Researcher: The starting design is a 69-residue minibinder with this sequence: QNPFYEYISEKIIDIVDELVDELEESEPKDRKEIVEKFKKEIDKLDLDEKEKIVAKNALDVELLNFENQ

Its target is immunity protein 35 of a polymorphic toxin system: MTTAPRTTDEALAIARTTFQPLCADGTPATLNVQEFDLGFLIYATFPPTEPPSYGGSHLVISKADGSTMYVPNFPPDSAISLYRRQVGQA

Modelled complex:
Amino acid sequence: MTTAPRTTDEALAIARTTFQPLCADGTPATLNVQEFDLGFLIYATFPPTEPPSYGGSHLVISKADGSTMYVPNFPPDSAISLYRRQVGQA
Amino acid sequence: QNPFYEYISEKIIDIVDELVDELEESEPKDRKEIVEKFKKEIDKLDLDEKEKIVAKNALDVELLNFENQ
Repeated sequence: MTTAPRTTDEALAIARTTFQPLCADGTPATLNVQEFDLGFLIYATFPPTEPPSYGGSHLVISKADGSTMYVPNFPPDSAISLYRRQVGQA
Repeated sequence: QNPFYEYISEKIIDIVDELVDELEESEPKDRKEIVEKFKKEIDKLDLDEKEKIVAKNALDVELLNFENQ
């Protein structure tokens, strides 16, 4: 059972259970949160010593019901835009 | 450093949206083939190679969402 998060801290707590991007050495990347009207965008940042990566995803956590969805690792505004299209279509 | 490529064209966003529509109508056994079809279409585009890599990854991310349903 997942409860809808009300704060960025609550969103991070949910994200940590399911979203663990790792550096090449196996250590966890830093998670960041960008709040928007429908949810919380969770994305990783990596130390500058990491090689560039074009793989991976962000995570969105819904304010409505706490559900999670992976979104492409596009720039945040583009990732949010894609999320809106997908949930609006449902 | 940021986890994302700094630019993504509107064309790629449209393609991802088309993939999602097609995956919604597909049976689970067909989804990987559909994704590979879209990856081949991305390769035909006149885009930077890095953007093609990011776009193909985006298709894999969408497939992951459907497999998690």

How does the binder sit?

Modeller: All structures and binding outcomes here are computed, not measured. The binder's Pro3, Phe4 and Ile8 gather around the target's Asn73 to Pro76 stretch. On binder helix 2, Glu10, Asp14 and Asp17 form salt bridges with target Arg85. Binder helix 4 lies along target Tyr54 to Ser57 and Tyr70 to Pro72, with its Asn57 and Asn65 hydrogen bonding to the target backbone.

Researcher: What does the binder mutant Gln1Ser+Val20Ile+Asn68Arg do?

Modeller: Predicted affinity is about the same, so the starting design stays. Ser1 loses the hydrogen bonds Gln1 makes to the backbone of target Phe46 and Glu50. The larger Ile20 rests against target Gln86, and Arg68 reaches target Thr68 with a hydrogen bond while lying against Tyr70. Gains and losses may cancel, or each may matter little.

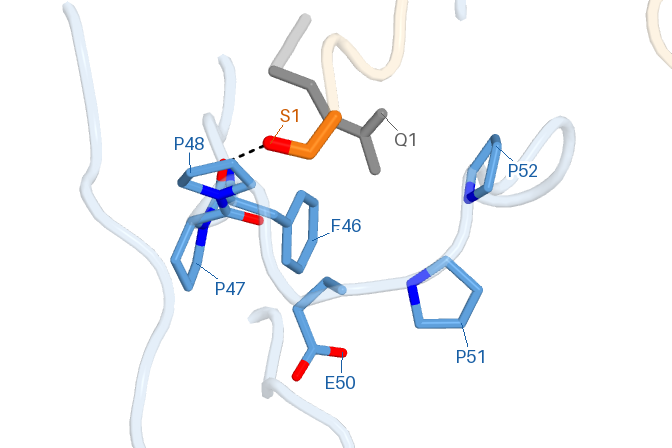
Gln1Ser near target Phe46 and Glu50, with the old side chain gray, the new one orange and target residues blue. Each close-up shows one of several predicted models, with close polar atoms joined by dashes; the text follows the consensus of the predictions, so the two can differ.

Researcher: And Tyr5Gln+Ile8Leu?

Modeller: Predicted binding is weaker. Gln5 gains a hydrogen bond to the backbone of target Ser53, but Leu8 loses the hold Ile8 has on target Phe74 and Pro75, and the binder's Gln1 and Pro3 lose backbone hydrogen bonds. Leucine is as hydrophobic as isoleucine, so shape may matter here, though either edit could be responsible.

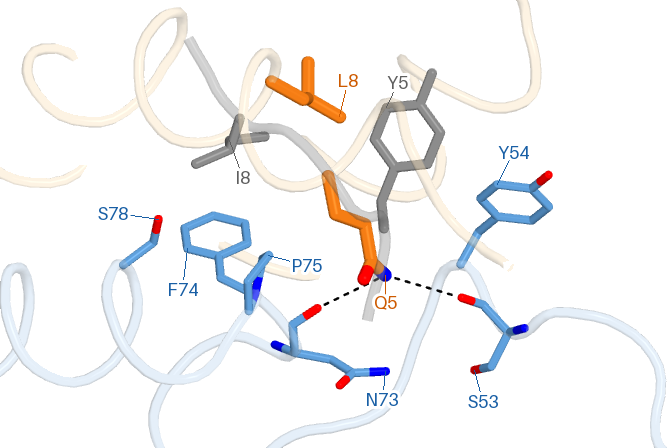
Tyr5Gln+Ile8Leu with target Ser53, Phe74 and Pro75.

Researcher: What about Ile8Phe+Ile13Phe?

Modeller: Predicted affinity rises, and this becomes the best design so far. Phe8 keeps the contacts with target Phe74 and Pro75 and adds Ser78. Where Ile13 only grazes the target, Phe13 settles against its Phe74, Ser78, Ser81, Leu82 and Arg85. The broad rings probably fill space the isoleucines leave open, although their shares cannot be separated.

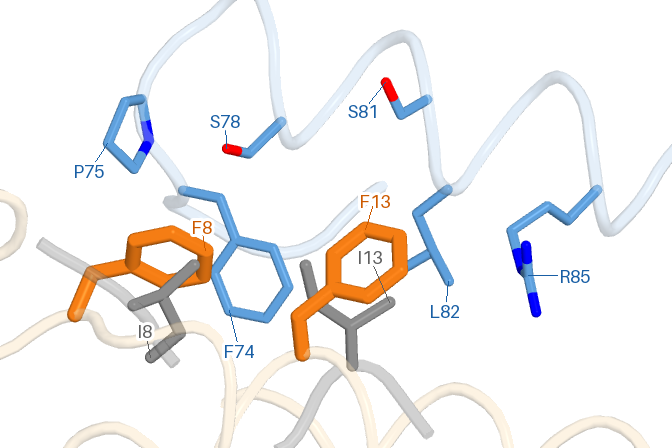
Ile8Phe+Ile13Phe with target Phe74, Pro75, Ser78 and Leu82.

Researcher: Building on that, how does Tyr7Ile+Ile12Gln fare?

Modeller: The calculation disfavors it, so it is dropped. Binder position 7 still touches target Tyr54, and position 12 still touches target Phe74. However, one aromatic partner now meets a smaller side chain and the other a polar amide, which plausibly makes for poorer packing.

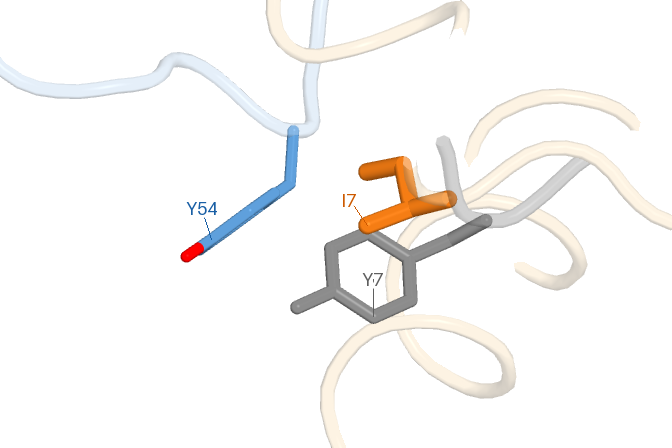
Tyr7Ile beside target Tyr54.

Researcher: What comes of Val20Ile+Lys32Arg+Asn68Arg?

Modeller: Predicted affinity holds about level, and the edits are not kept. Ile20 adds target Leu82 to its Gln86 contact, and Arg68 again bonds to target Thr68. Binder position 32 has no lasting target contact either way. Extra contacts need not improve a design.

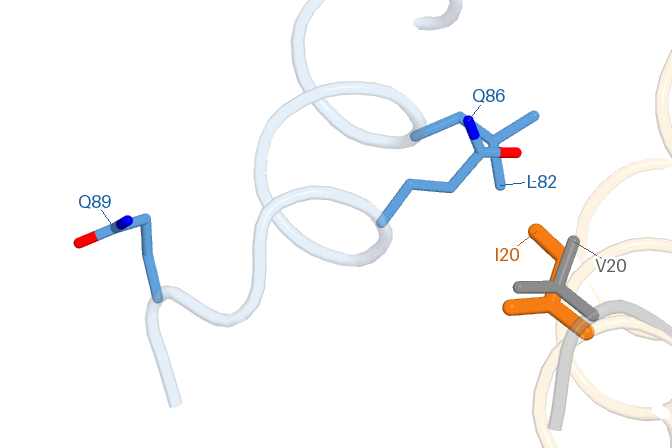
Val20Ile with target Leu82, Gln86 and Gln89.

Researcher: And Lys50Arg+Asn57Thr?

Modeller: Predicted affinity falls sharply. The mutant cannot be placed reliably, so only the old contacts offer clues. Binder Lys50 lies against target Tyr54, while binder Asn57 covers target Gly55 and hydrogen bonds to the Gly56 backbone. A shorter, branched threonine might miss that bond, but the arginine could also contribute.

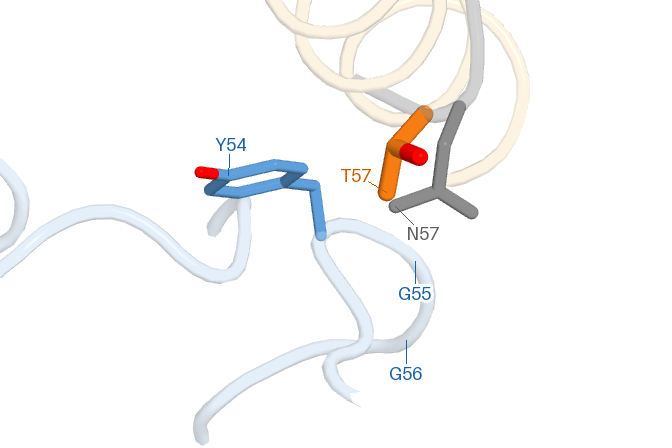
Asn57Thr with target Tyr54, Gly55 and Gly56.

Researcher: What happens with Ile53Ala+Asn68Arg?

Modeller: Predicted binding is essentially unchanged, and neither edit is carried forward. Even the small Ala53 maintains contact with target Tyr54, suggesting that isoleucine's bulk is dispensable there. Arg68 repeats its contacts with target Thr68 and Tyr70, again without net benefit.

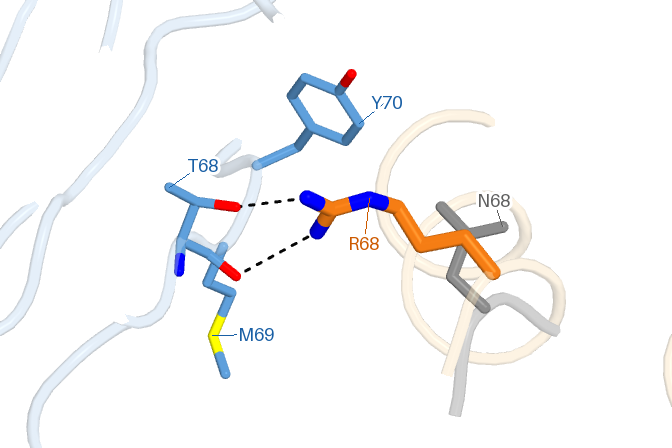
Binder Asn68Arg with target Thr68, Met69 and Tyr70.

Researcher: How about Asp17Glu+Val20Ile+Leu64Met?

Modeller: There is little change in predicted affinity, so the best design so far stands. Glu17 gives up the salt bridge Asp17 makes with target Arg85, but the binder's Asp21 and Glu24 pair with that arginine instead, perhaps compensating. Ile20 adds target Leu82, and Met64 takes over leucine's contact with target Tyr70.

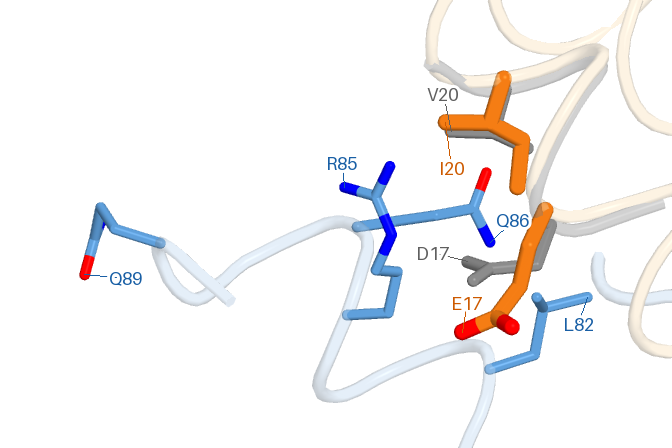
Asp17Glu+Val20Ile with target Leu82, Arg85 and Gln86.

Researcher: What does Phe4His+Asp21Gly+Glu24Asp do?

Modeller: Predicted affinity increases greatly, making this the best design so far. His4 retains phenylalanine's contacts with target Tyr54, Gly55 and Asn73 and adds hydrogen bonds to the backbone of Ser53 and Gly55. A ring bearing nitrogens can both pack and satisfy a loop's exposed backbone groups. The binder's Asn2 and Tyr5 also gain hydrogen bonds, to target Asn73 and His58 respectively. Gly21 loses a bond to target Gln89, which Asp24 only brushes, so His4 is the likeliest contributor, though it is not tested alone.

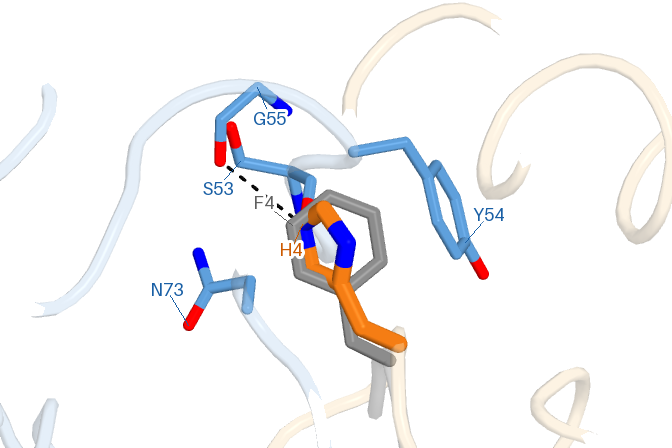
Phe4His with target Ser53, Tyr54, Gly55 and Asn73.

Researcher: From there, what about Tyr5Leu+Val20Gln+Leu64Met?

Modeller: Predicted affinity decreases. Binder Tyr5 hydrogen bonds to target His58 and spreads across Phe74, Pro75 and Pro76, whereas Leu5 keeps only Pro75. Gln20 gains hydrogen bonds to target Gln86 and Gln89, and Met64 stays on target Tyr70. That apparently fails to offset losing the tyrosine and the bonds from binder Asn2 and Glu62.

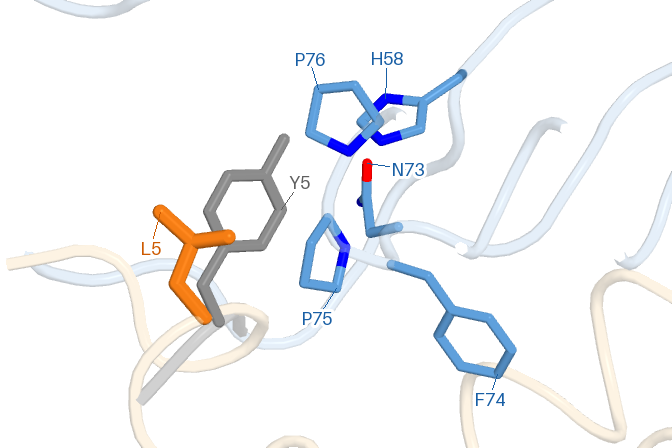
Tyr5Leu with target His58, Phe74, Pro75 and Pro76.

Researcher: And Tyr5Lys+Asp24Ser+Lys50Arg?

Modeller: This mutant is disfavored by the calculation. Lys5 merely skims target Pro75, and binder Asn2 loses its bond to target Asn73. Ser24 gains a hydrogen bond to target Gln89, while Arg50 stays against target Tyr54. The likely cost is that a flexible, charged chain cannot replace tyrosine's flat ring and hydroxyl.

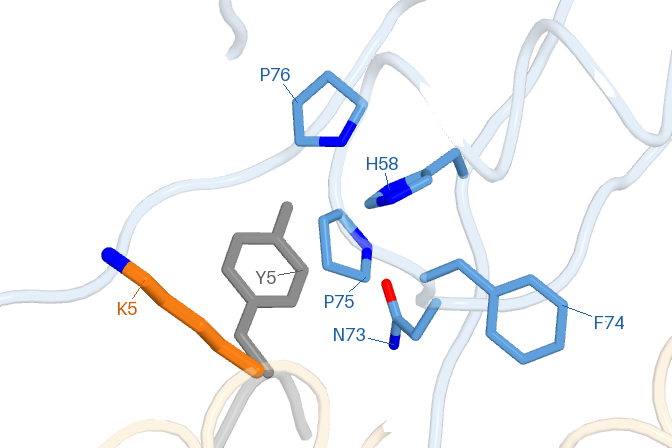
Tyr5Lys near target His58 and Pro75.

Researcher: How does Tyr5Trp+Phe8Leu+Val16Thr turn out?

Modeller: Predicted binding is much weaker, with no dependable placement of the binder. All the replaced residues touch target Phe74. A bulkier ring at 5, no ring at 8 and a polar group at 16 may together disrupt the packing around it.

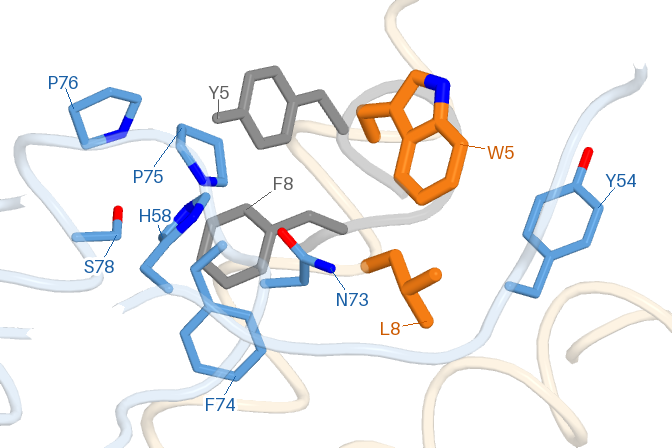
Tyr5Trp+Phe8Leu laid onto the earlier design's pose, with target His58, Phe74 and Pro75.

Researcher: What about His4Met+Phe8Ser+Asn65Trp?

Modeller: Predicted affinity falls steeply, and the new contacts are too uncertain to describe. Methionine cannot reproduce histidine's hydrogen bonding, serine offers little surface to target Phe74, and tryptophan replaces an amide bonded to the backbone of target Tyr70. Any of these could explain the fall.

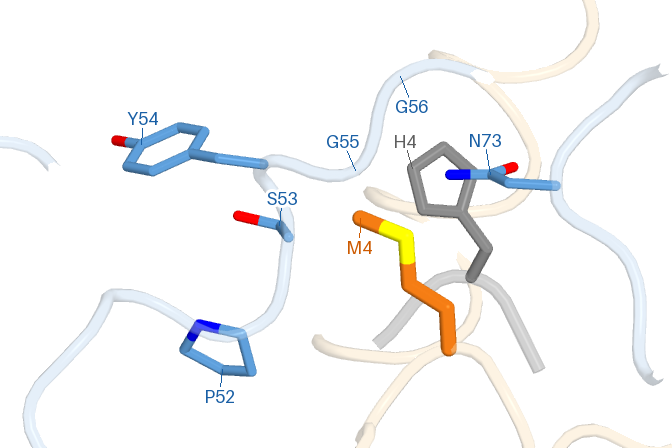
His4Met with target Ser53, Tyr54 and Gly55.

Researcher: What is the effect of Asp17Glu+Val20Tyr?

Modeller: It decreases predicted affinity. Glu17 preserves the salt bridge to target Arg85, and Tyr20 touches target Gln89 as well as Gln86, so the local contacts do not explain it. Losses elsewhere hint at a shifted fit: binder Asn2 and Tyr5 lose their hydrogen bonds, and Phe13 leaves target Ser78.

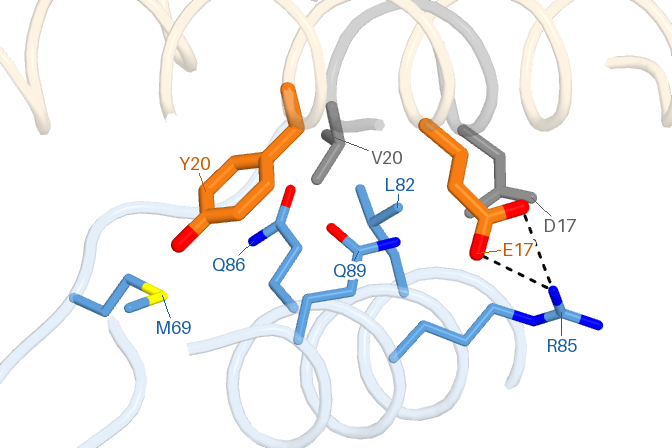
Asp17Glu+Val20Tyr with target Arg85, Gln86 and Gln89.

Researcher: And Asn2Asp+Phe66Leu?

Modeller: Predicted binding is weaker. Asp2 loses asparagine's hydrogen bond to target Asn73, and binder His4 lets go of target Gly55. Binder position 66 makes no stable target contact before or after. Aspartate's charge and lack of a side-chain donor may unsettle this end of the binder, though an indirect effect of Leu66 remains possible.

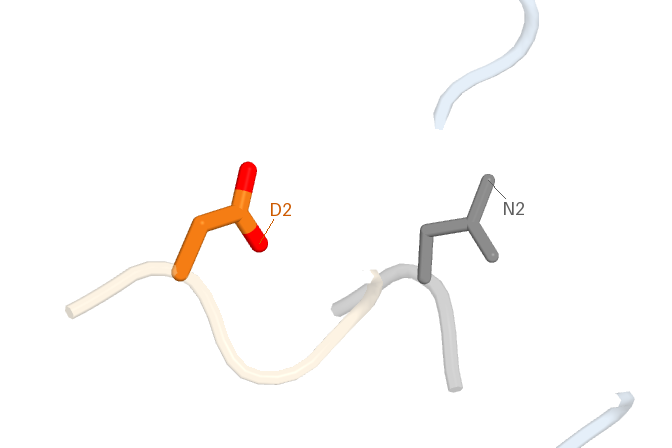
Asn2Asp with the old binder laid onto the new pose and no target residue near enough to draw.

Researcher: How does Asn2Glu+Asp17Glu+Val20Ile compare?

Modeller: Predicted affinity falls. Glu17 keeps the salt bridge and Ile20 adds target Leu82, but Glu2 makes no bond to target Asn73. Binder Pro3 leaves target Pro52 and Tyr54, and His4 loses its bond to target Ser53, although Gln1 regains its backbone bond to target Phe46. Again, an acid at position 2 seems to disturb its neighbors.

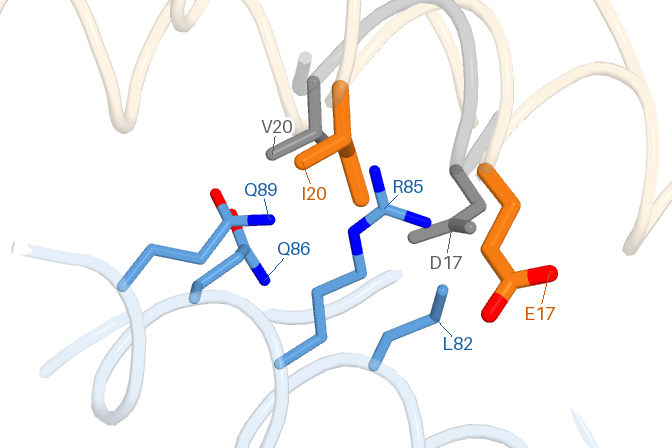
Asp17Glu+Val20Ile near target Leu82, Arg85 and Gln89.

Researcher: What does Pro3Ala+His4Phe do?

Modeller: The calculation strongly disfavors it. Ala3 keeps contact with target Tyr54 but loses Pro52. Phe4 touches the same target residues as histidine does in packing, yet lacks its backbone hydrogen bonds. This supports a role for those bonds, though losing proline's rigidity may also count.

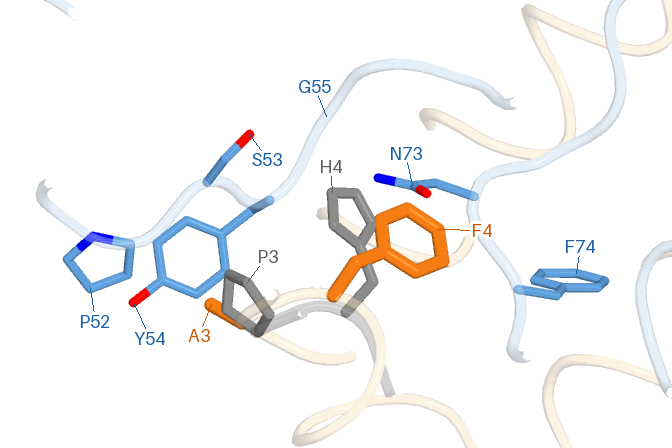
Pro3Ala+His4Phe with target Pro52, Ser53, Tyr54 and Gly55.

Researcher: Which design is best overall?

Modeller: The one carrying Phe4His+Ile8Phe+Ile13Phe+Asp21Gly+Glu24Asp. Its predicted binding is far stronger than the starting design's, and its interface is modelled with confidence. Its sequence is: QNPHYEYFSEKIFDIVDELVGELDESEPKDRKEIVEKFKKEIDKLDLDEKEKIVAKNALDVELLNFENQ

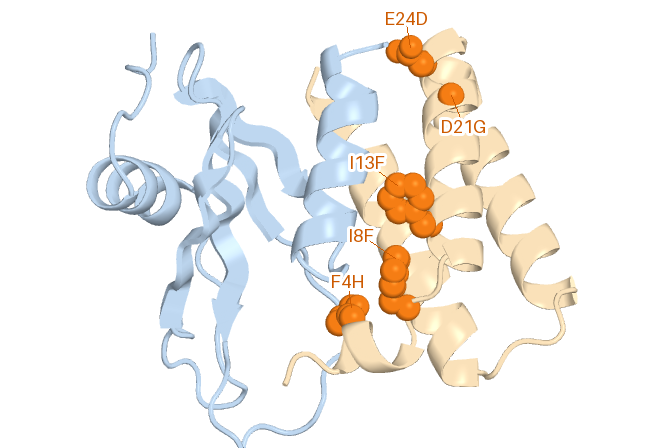
The whole final complex, with the target pale blue, the binder pale orange and side chains that differ from the start as orange spheres.

Researcher: So what does this target want from a binder?

Modeller: The predictions favor aromatic and hydrophobic cover over target Phe74, Pro75 and the adjoining helix, supplied by binder Phe8 and Phe13 with Ile12 and Val16 alongside. They also favor residues that combine packing with hydrogen bonding: His4 against the target's Ser53 to Gly55 loop, and Tyr5 reaching target His58. Nearby, the binder's neutral Asn2 bonds to target Asn73, while its Pro3 and Tyr7 lie against target Tyr54.

The favored design also keeps an acid, Asp17, by target Arg85. On binder helix 4, the amides of Asn57 and Asn65 bond to the target backbone, with Ala58, Val61 and Leu64 providing nonpolar contact between them.

The predictions argue against acids at binder position 2, replacing His4 or Tyr5, leucine or serine at 8, and disturbing Asn57 or Asn65, though each warning comes from combined edits. Added contacts from positions 20 and 68 bring no net predicted gain, so the calculations favor attending first to the fit around target Phe74 and the backbone of its Ser53 to Gly56 loop.